Mutations of a nanobody designed against a Galbibacter MoaD/ThiS family protein

The target was a MoaD/ThiS family protein from Galbibacter sp., possibly a single domain of it. The site was a largely hydrophobic patch of strands and loops, bordered by polar and acidic residues. All structures and binding effects described here were computed, and none was measured.

Target sequence: MQVLLFGVTKDITSQDALDIPESENIMDVGQLKSYLKQKYPGLGQLSSLAVAVNSAYAEEDVQIKPTDELALIPPVSGG

Starting nanobody (VHH), the first working design: QVQLQESGGGLVQAGGSLRLSCAASGNTSSFWYMGWYRQAPGKEREFVAAIVLGDLIYYADSVKGRFTISRDNAKNTVYLQMNSLKPEDTAVYYCASGALRYWGQGTQVTVSS

Residues were numbered sequentially along each chain, without an antibody numbering scheme. All mutations were in the nanobody.

1. S30Y, in CDR1, left predicted binding unchanged. Ser30 had hydrogen-bonded to target Glu69. The tyrosine variant could not be placed reliably, so the fate of that bond was unknown, and Ser30 was kept.

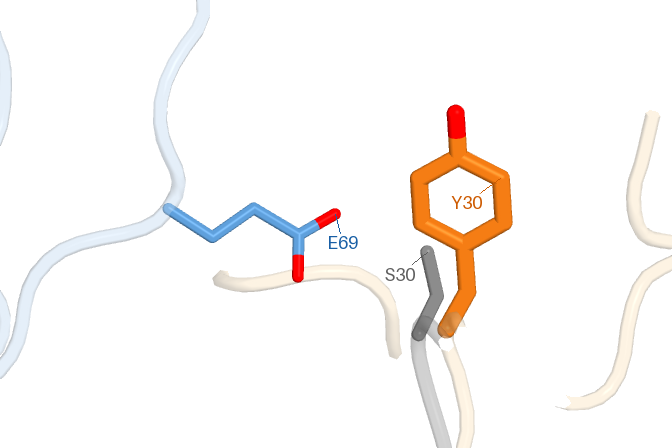
S30Y near target Glu69, with the old side chain in gray, the new one in orange and the target residue in blue. The close-ups each come from a single predicted structure, whose polar contacts are dashed; the text counts only contacts that most of the models share.

2. Y33I, in CDR1, improved predicted binding. Tyr33 had rested against target Leu4 and Phe6, whereas isoleucine touched only Leu4. However, nanobody Trp32 now reached target Asn54, and nanobody Leu56 reached target Ile73. The smaller hydrophobic side chain may have let its neighbors settle closer. This became the working design.

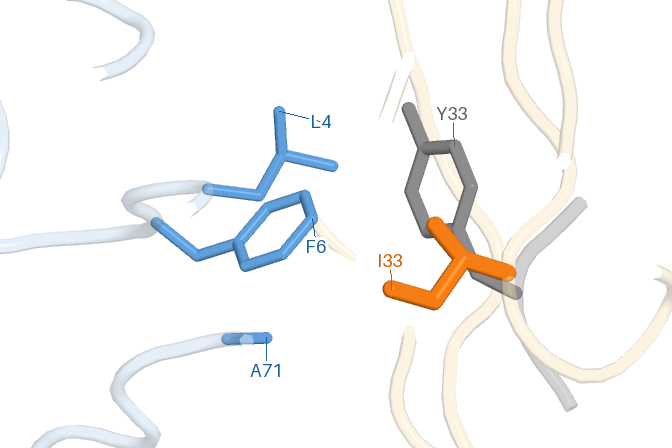
Y33I with target Leu4, Phe6 and Ala71.

3. S29N, L53K and A99Y together lowered predicted affinity. Ser29 had only grazed target Glu69, but Leu53 in CDR2 had covered target Ala52, Ser55, Tyr57 and Ile73, and Ala99 in CDR3 had met target Leu4 and Glu69. No dependable complex emerged. A charge at 53 or bulk at 99 could have been responsible, and the set was discarded.

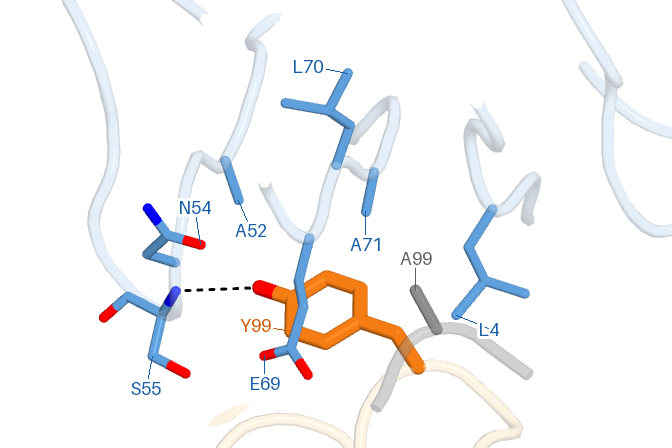
A99Y with target Leu4, Ala52, Asn54, Ser55, Glu69, Leu70 and Ala71.

4. L53M made no appreciable difference to predicted affinity. Methionine kept target Tyr57 and added Ala56 but gave up Ala52, Ser55 and Ile73, while nanobody Trp32 lost target Ala71. A flexible hydrophobic chain apparently served about as well here, and the working design retained leucine.

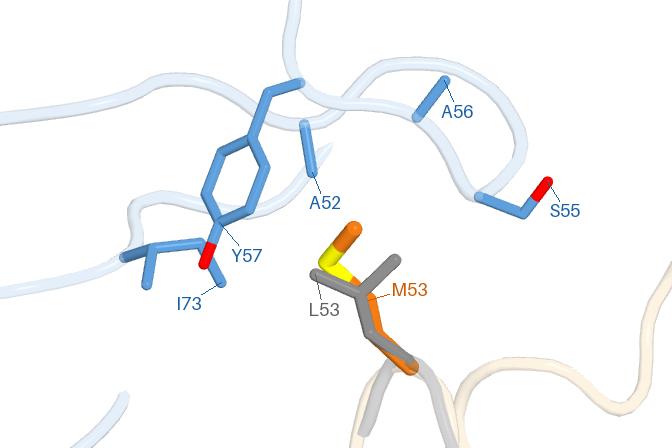
L53M with target Ala52, Ser55, Ala56, Tyr57 and Ile73.

5. W32L, I33V and R101T gave a predicted loss. Leu32 kept target Asn54, Glu69 and Ala71 and added Leu70, but lacked the tryptophan's contacts with Ala52 and Ser55 and its hydrogen bond to Glu69. Val33 touched target Phe6 as well as Leu4. In CDR3, Thr101 made no lasting contact, whereas arginine had hydrogen-bonded to the target backbone from Pro66 to Asp68. Losing the broad indole ring was a plausible but unisolated cause, and none of the three was kept.

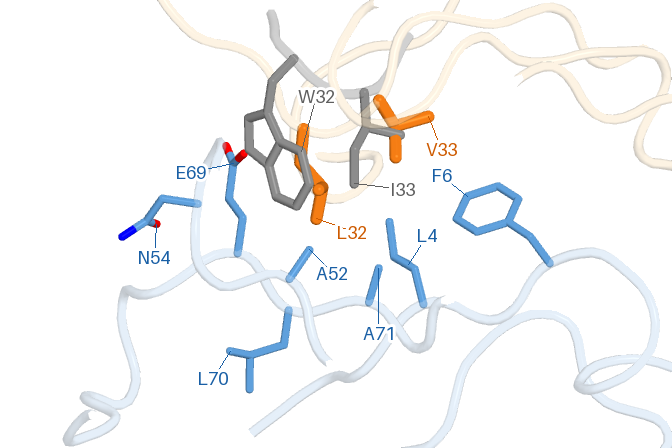
W32L and I33V with target Leu4, Phe6, Ala52, Asn54, Glu69, Leu70 and Ala71.

6. With L53D, L56I and Y58T, all in CDR2, the nanobody was much less likely to bind, by the model. Both leucines had touched target Ile73, and Tyr58 had lain against target Phe6, Gly7 and Pro74. The new binding mode was uncertain. Adding a carboxylate and removing an aromatic ring would both be expected to suit this nonpolar surface poorly. The set was dropped.

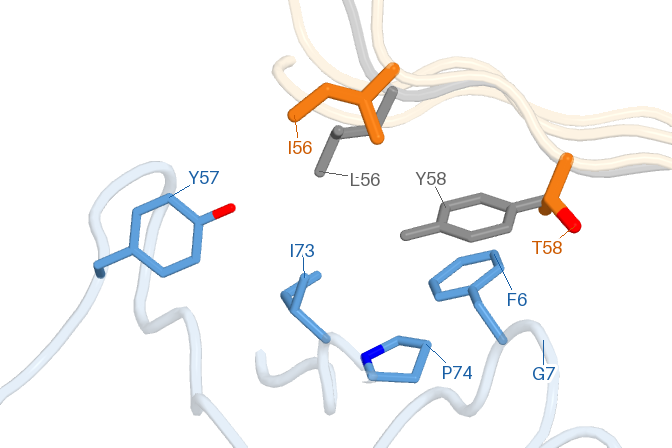
Y58T and L56I laid onto the earlier design's pose, with target Phe6, Gly7, Tyr57, Ile73 and Pro74.

7. R101N had a neutral effect on predicted binding. Arginine's hydrogen bonds to the backbone of target Pro66, Thr67 and Asp68 gave way to a glancing contact with target Gln2. Those bonds therefore seemed to contribute little in this design, although Arg101 stayed.

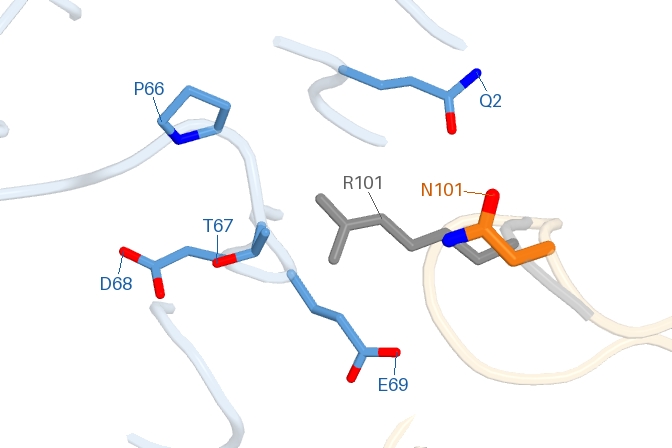
R101N with target Gln2, Pro66, Thr67, Asp68 and Glu69.

8. L53V, L100Y and Y102M decreased predicted affinity. Leu53 had spanned target Ala52, Ser55, Tyr57 and Ile73, Leu100 had contacted target Leu4, and Tyr102 had just brushed target Glu69. Valine may have been too short, or tyrosine at 100 too large, but without a trustworthy placement the cause remained open. The working design stood.

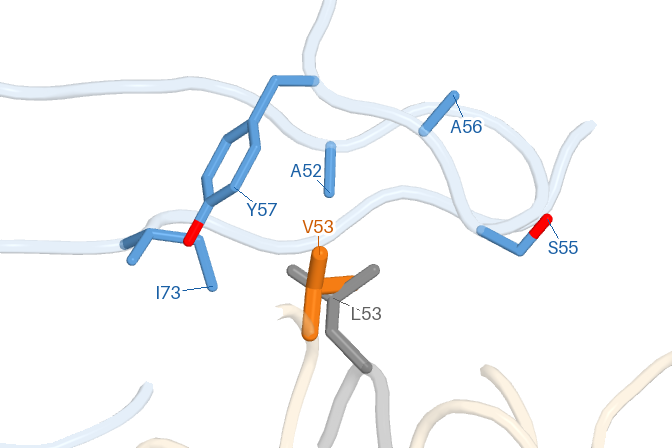
L53V with target Ala52, Ser55, Ala56, Tyr57 and Ile73.

9. L100P, in CDR3, produced a large predicted gain. Proline contacted target Gln2, where leucine had contacted Leu4. The backbone of nanobody Ala99 gained a hydrogen bond to target Glu69, Ile33 reached target Phe6, and framework Tyr37 reached target Asp16. Nanobody Arg101 left the backbone of target Thr67 and now lay against Leu4, forming a salt bridge with Asp16. Proline restricts the backbone and probably favored a better-fitting loop shape. This variant became the working design.

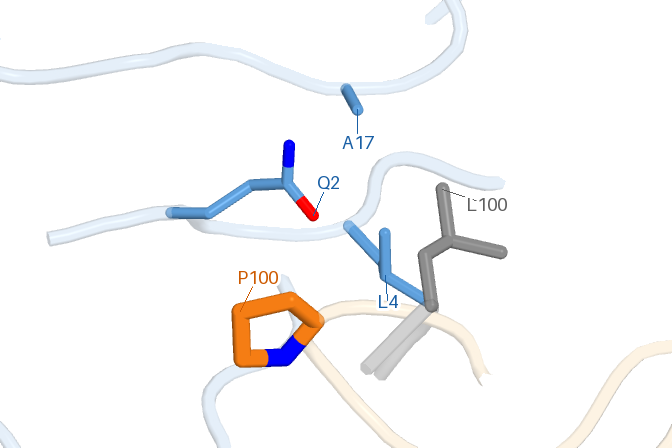
L100P with target Gln2, Leu4 and Ala17.

10. After S30H, predicted affinity was about the same. Histidine preserved serine's hydrogen bond to target Glu69 and also leaned on that residue, while nanobody Tyr37 lost target Asp16. Either hydrogen-bond donor appeared adequate, and serine remained.

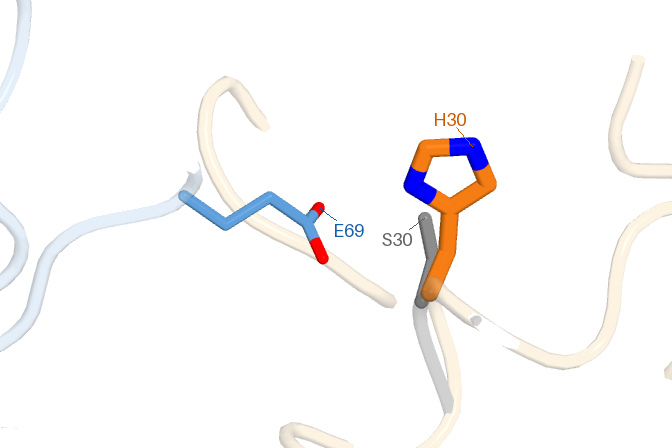
S30H with target Glu69.

11. L53P sharply reduced predicted binding. Proline kept target Ser55 and Tyr57 and made a backbone hydrogen bond to the latter, but lost Ala52 and Ile73. Although nanobody Val52 picked up target Ile73, Trp32 lost target Ala52 and all contact with Glu69, including the hydrogen bond. Constraining CDR2 seemed to disturb the nearby tryptophan, and the mutation was rejected.

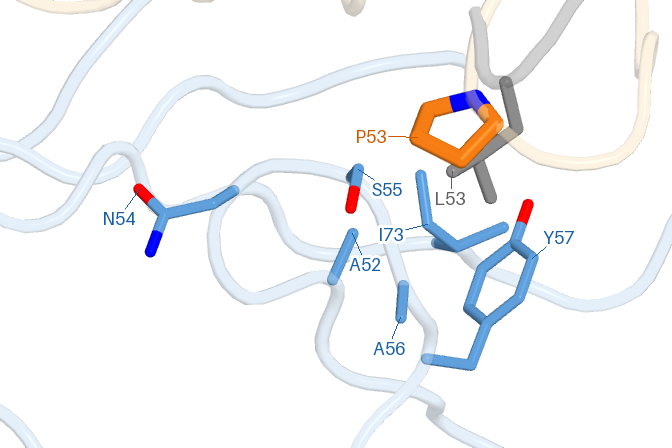
L53P with target Ala52, Asn54, Ser55, Ala56, Tyr57 and Ile73.

12. R101G resulted in much lower predicted affinity. Glycine replaced neither arginine's salt bridge to target Asp16 nor its packing against Leu4. Nanobody Tyr37 also lost target Asp16, and Ala99 lost target Leu4. Asparagine had been tolerated before Pro100 was introduced, so arginine may have mattered more in its new position, or glycine may have loosened the loop. Arg101 was retained.

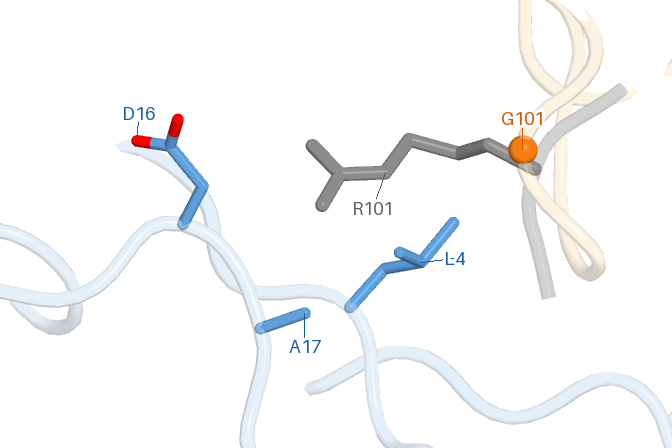
R101G with target Leu4, Asp16 and Ala17.

13. A99F made the nanobody less likely to bind, by the model. Phenylalanine added target Gln2 and Leu70 to alanine's partners, Leu4 and Glu69, but the hydrogen bonds to Glu69 from the residue 99 backbone and from nanobody Ser30 disappeared. Framework Tyr37 and Phe47 also lost target Asp16 and Phe6, respectively. The ring probably wedged the surfaces apart, and alanine was kept.

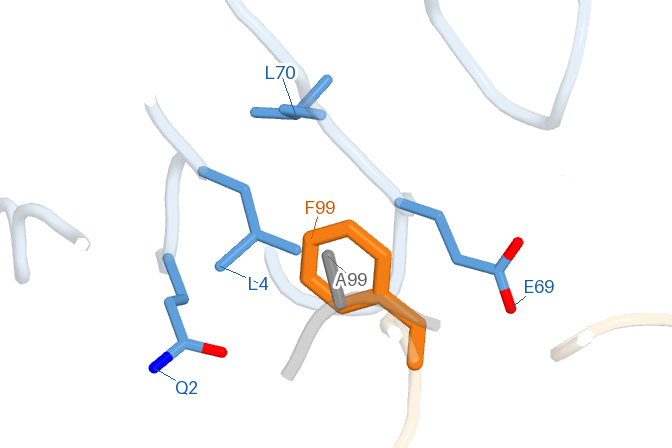
A99F with target Gln2, Leu4, Glu69 and Leu70.

14. S29K, Y58M and G98K brought a large predicted loss. Ser29 had been at the fringe of target Glu69, Gly98 had skimmed Leu4 and Glu69, and Tyr58 had covered Phe6, Gly7 and Pro74. The variant had no well-defined placement. Loss of the ring or crowding at 98 might have outweighed any attraction between the lysines and Glu69. None was carried forward.

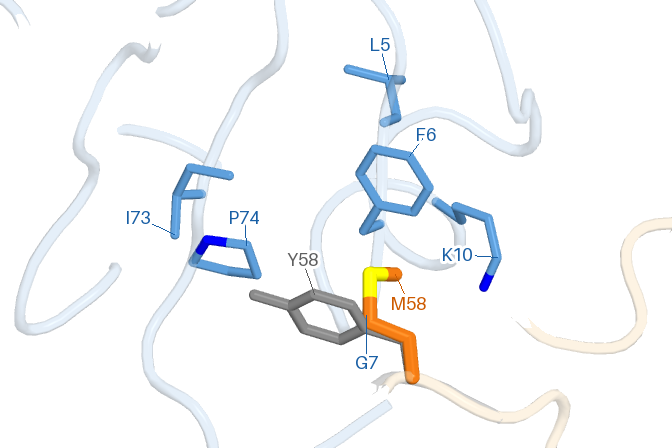
Y58M laid onto the earlier design's pose, with target Leu5, Phe6, Gly7, Lys10, Ile73 and Pro74.

15. With V52Q, in CDR2, predicted affinity decreased steeply. Val52 had sat against target Phe6, and the glutamine variant could not be positioned with confidence. A longer, polar side chain was presumably hard to bury beside that ring. Valine stayed.

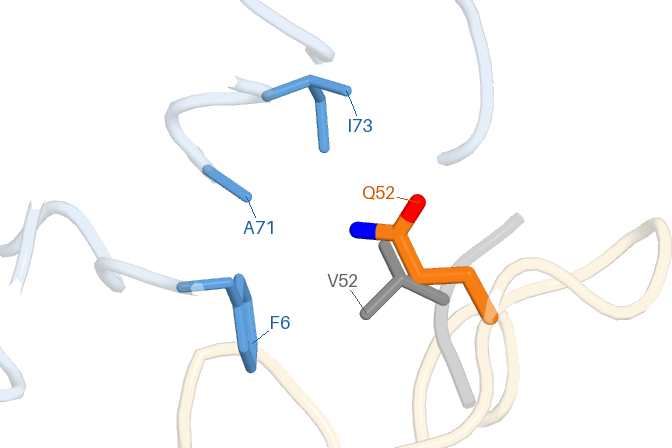
V52Q laid onto the earlier design's pose, with target Phe6, Ala71 and Ile73.

16. S30H, L53M and Y58F together increased predicted affinity. His30 kept the hydrogen bond to target Glu69 and added packing there. Met53 retained target Ala52, Ser55 and Tyr57, exchanging Ile73 for Ala56. Phe58 matched tyrosine's contacts with target Phe6, Gly7 and Pro74, suggesting that the hydroxyl was dispensable. The first two mutations had been neutral singly, but Y58F was never tested alone, so the gain could not be assigned. All three entered the working design.

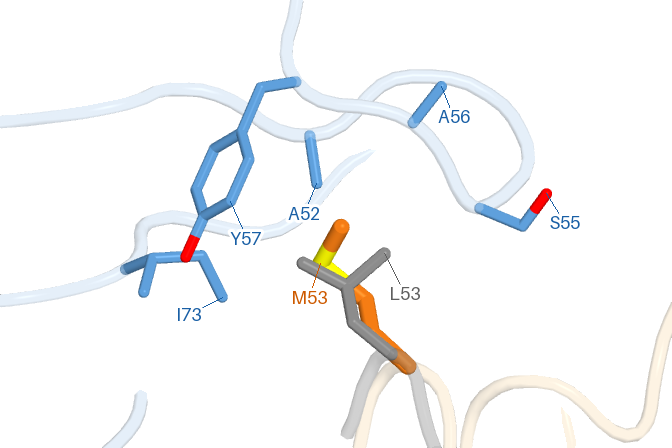
L53M with target Ala52, Ser55, Ala56, Tyr57 and Ile73.

17. P100L, a reversion, reduced predicted binding. Leucine returned to target Leu4 in place of proline's contact with Gln2. Nanobody Ala99 lost its backbone hydrogen bond to target Glu69, Met53 lost target Ser55, and Arg101 moved from target Leu4 back to the backbone of Pro66 and Asp68. This supported the inference that proline organized CDR3, and it was kept.

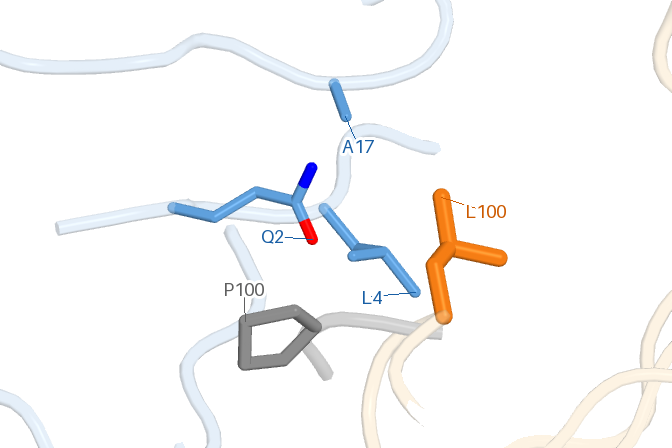
P100L with target Gln2, Leu4 and Ala17.

18. I33E, F58L and R101F gave far lower predicted affinity. The nanobody shifted on the target. Glu33 kept target Phe6 and formed a salt bridge with Lys10 but left Leu4. Leu58 kept target Pro74 and gained Val76 but left Phe6 and Gly7. Phe101 touched target Leu4 and Asp16 without arginine's salt bridge, and nanobody His30 lost target Glu69. The new contacts apparently did not compensate for those lost, and the set was discarded.

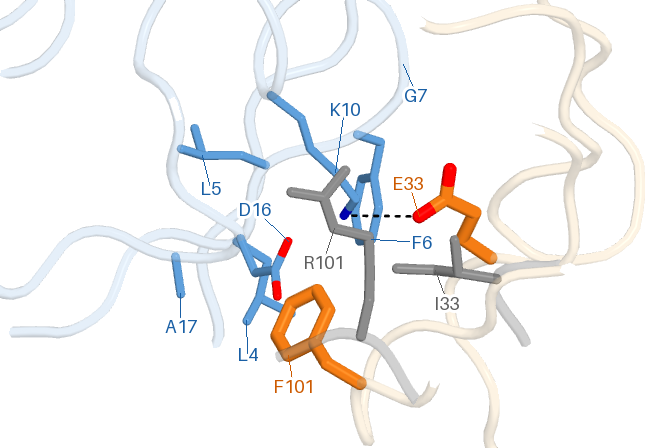
R101F and I33E, with the old nanobody laid onto the new pose, and target Leu4, Leu5, Phe6, Gly7, Lys10, Asp16 and Ala17.

Design 16 was the best overall, carrying S30H, Y33I, L53M, Y58F and L100P. Its interface was modeled with confidence, and its predicted binding was greatly improved over the start.

Final sequence: QVQLQESGGGLVQAGGSLRLSCAASGNTSHFWIMGWYRQAPGKEREFVAAIVMGDLIFYADSVKGRFTISRDNAKNTVYLQMNSLKPEDTAVYYCASGAPRYWGQGTQVTVSS

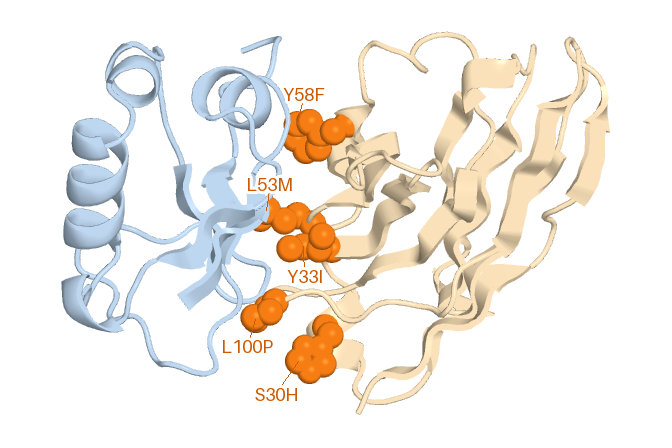
The final complex, with the target in pale blue, the nanobody in pale orange and the side chains that differed from the start as orange spheres.

The predictions favored hydrophobic cover for target Leu4 and Phe6, supplied by nanobody Ile33, Phe47, Ala50 and Val52 and an aromatic ring at 58. Position 53 suited leucine or methionine against target Ala52 and Tyr57. Target Glu69 was held by hydrogen bonds from nanobody Trp32, serine or histidine at 30, and the backbone of a small residue at 99. In CDR3, the predictions favored proline at 100, with Arg101 paired to target Asp16.

The predictions disfavored glutamine at nanobody position 52, proline at 53, phenylalanine at 99 and glycine at 101. Charges at 33 or 53 and loss of the rings at 32 or 58 also accompanied predicted losses, but only in combination with other mutations, so these were less certain features to avoid.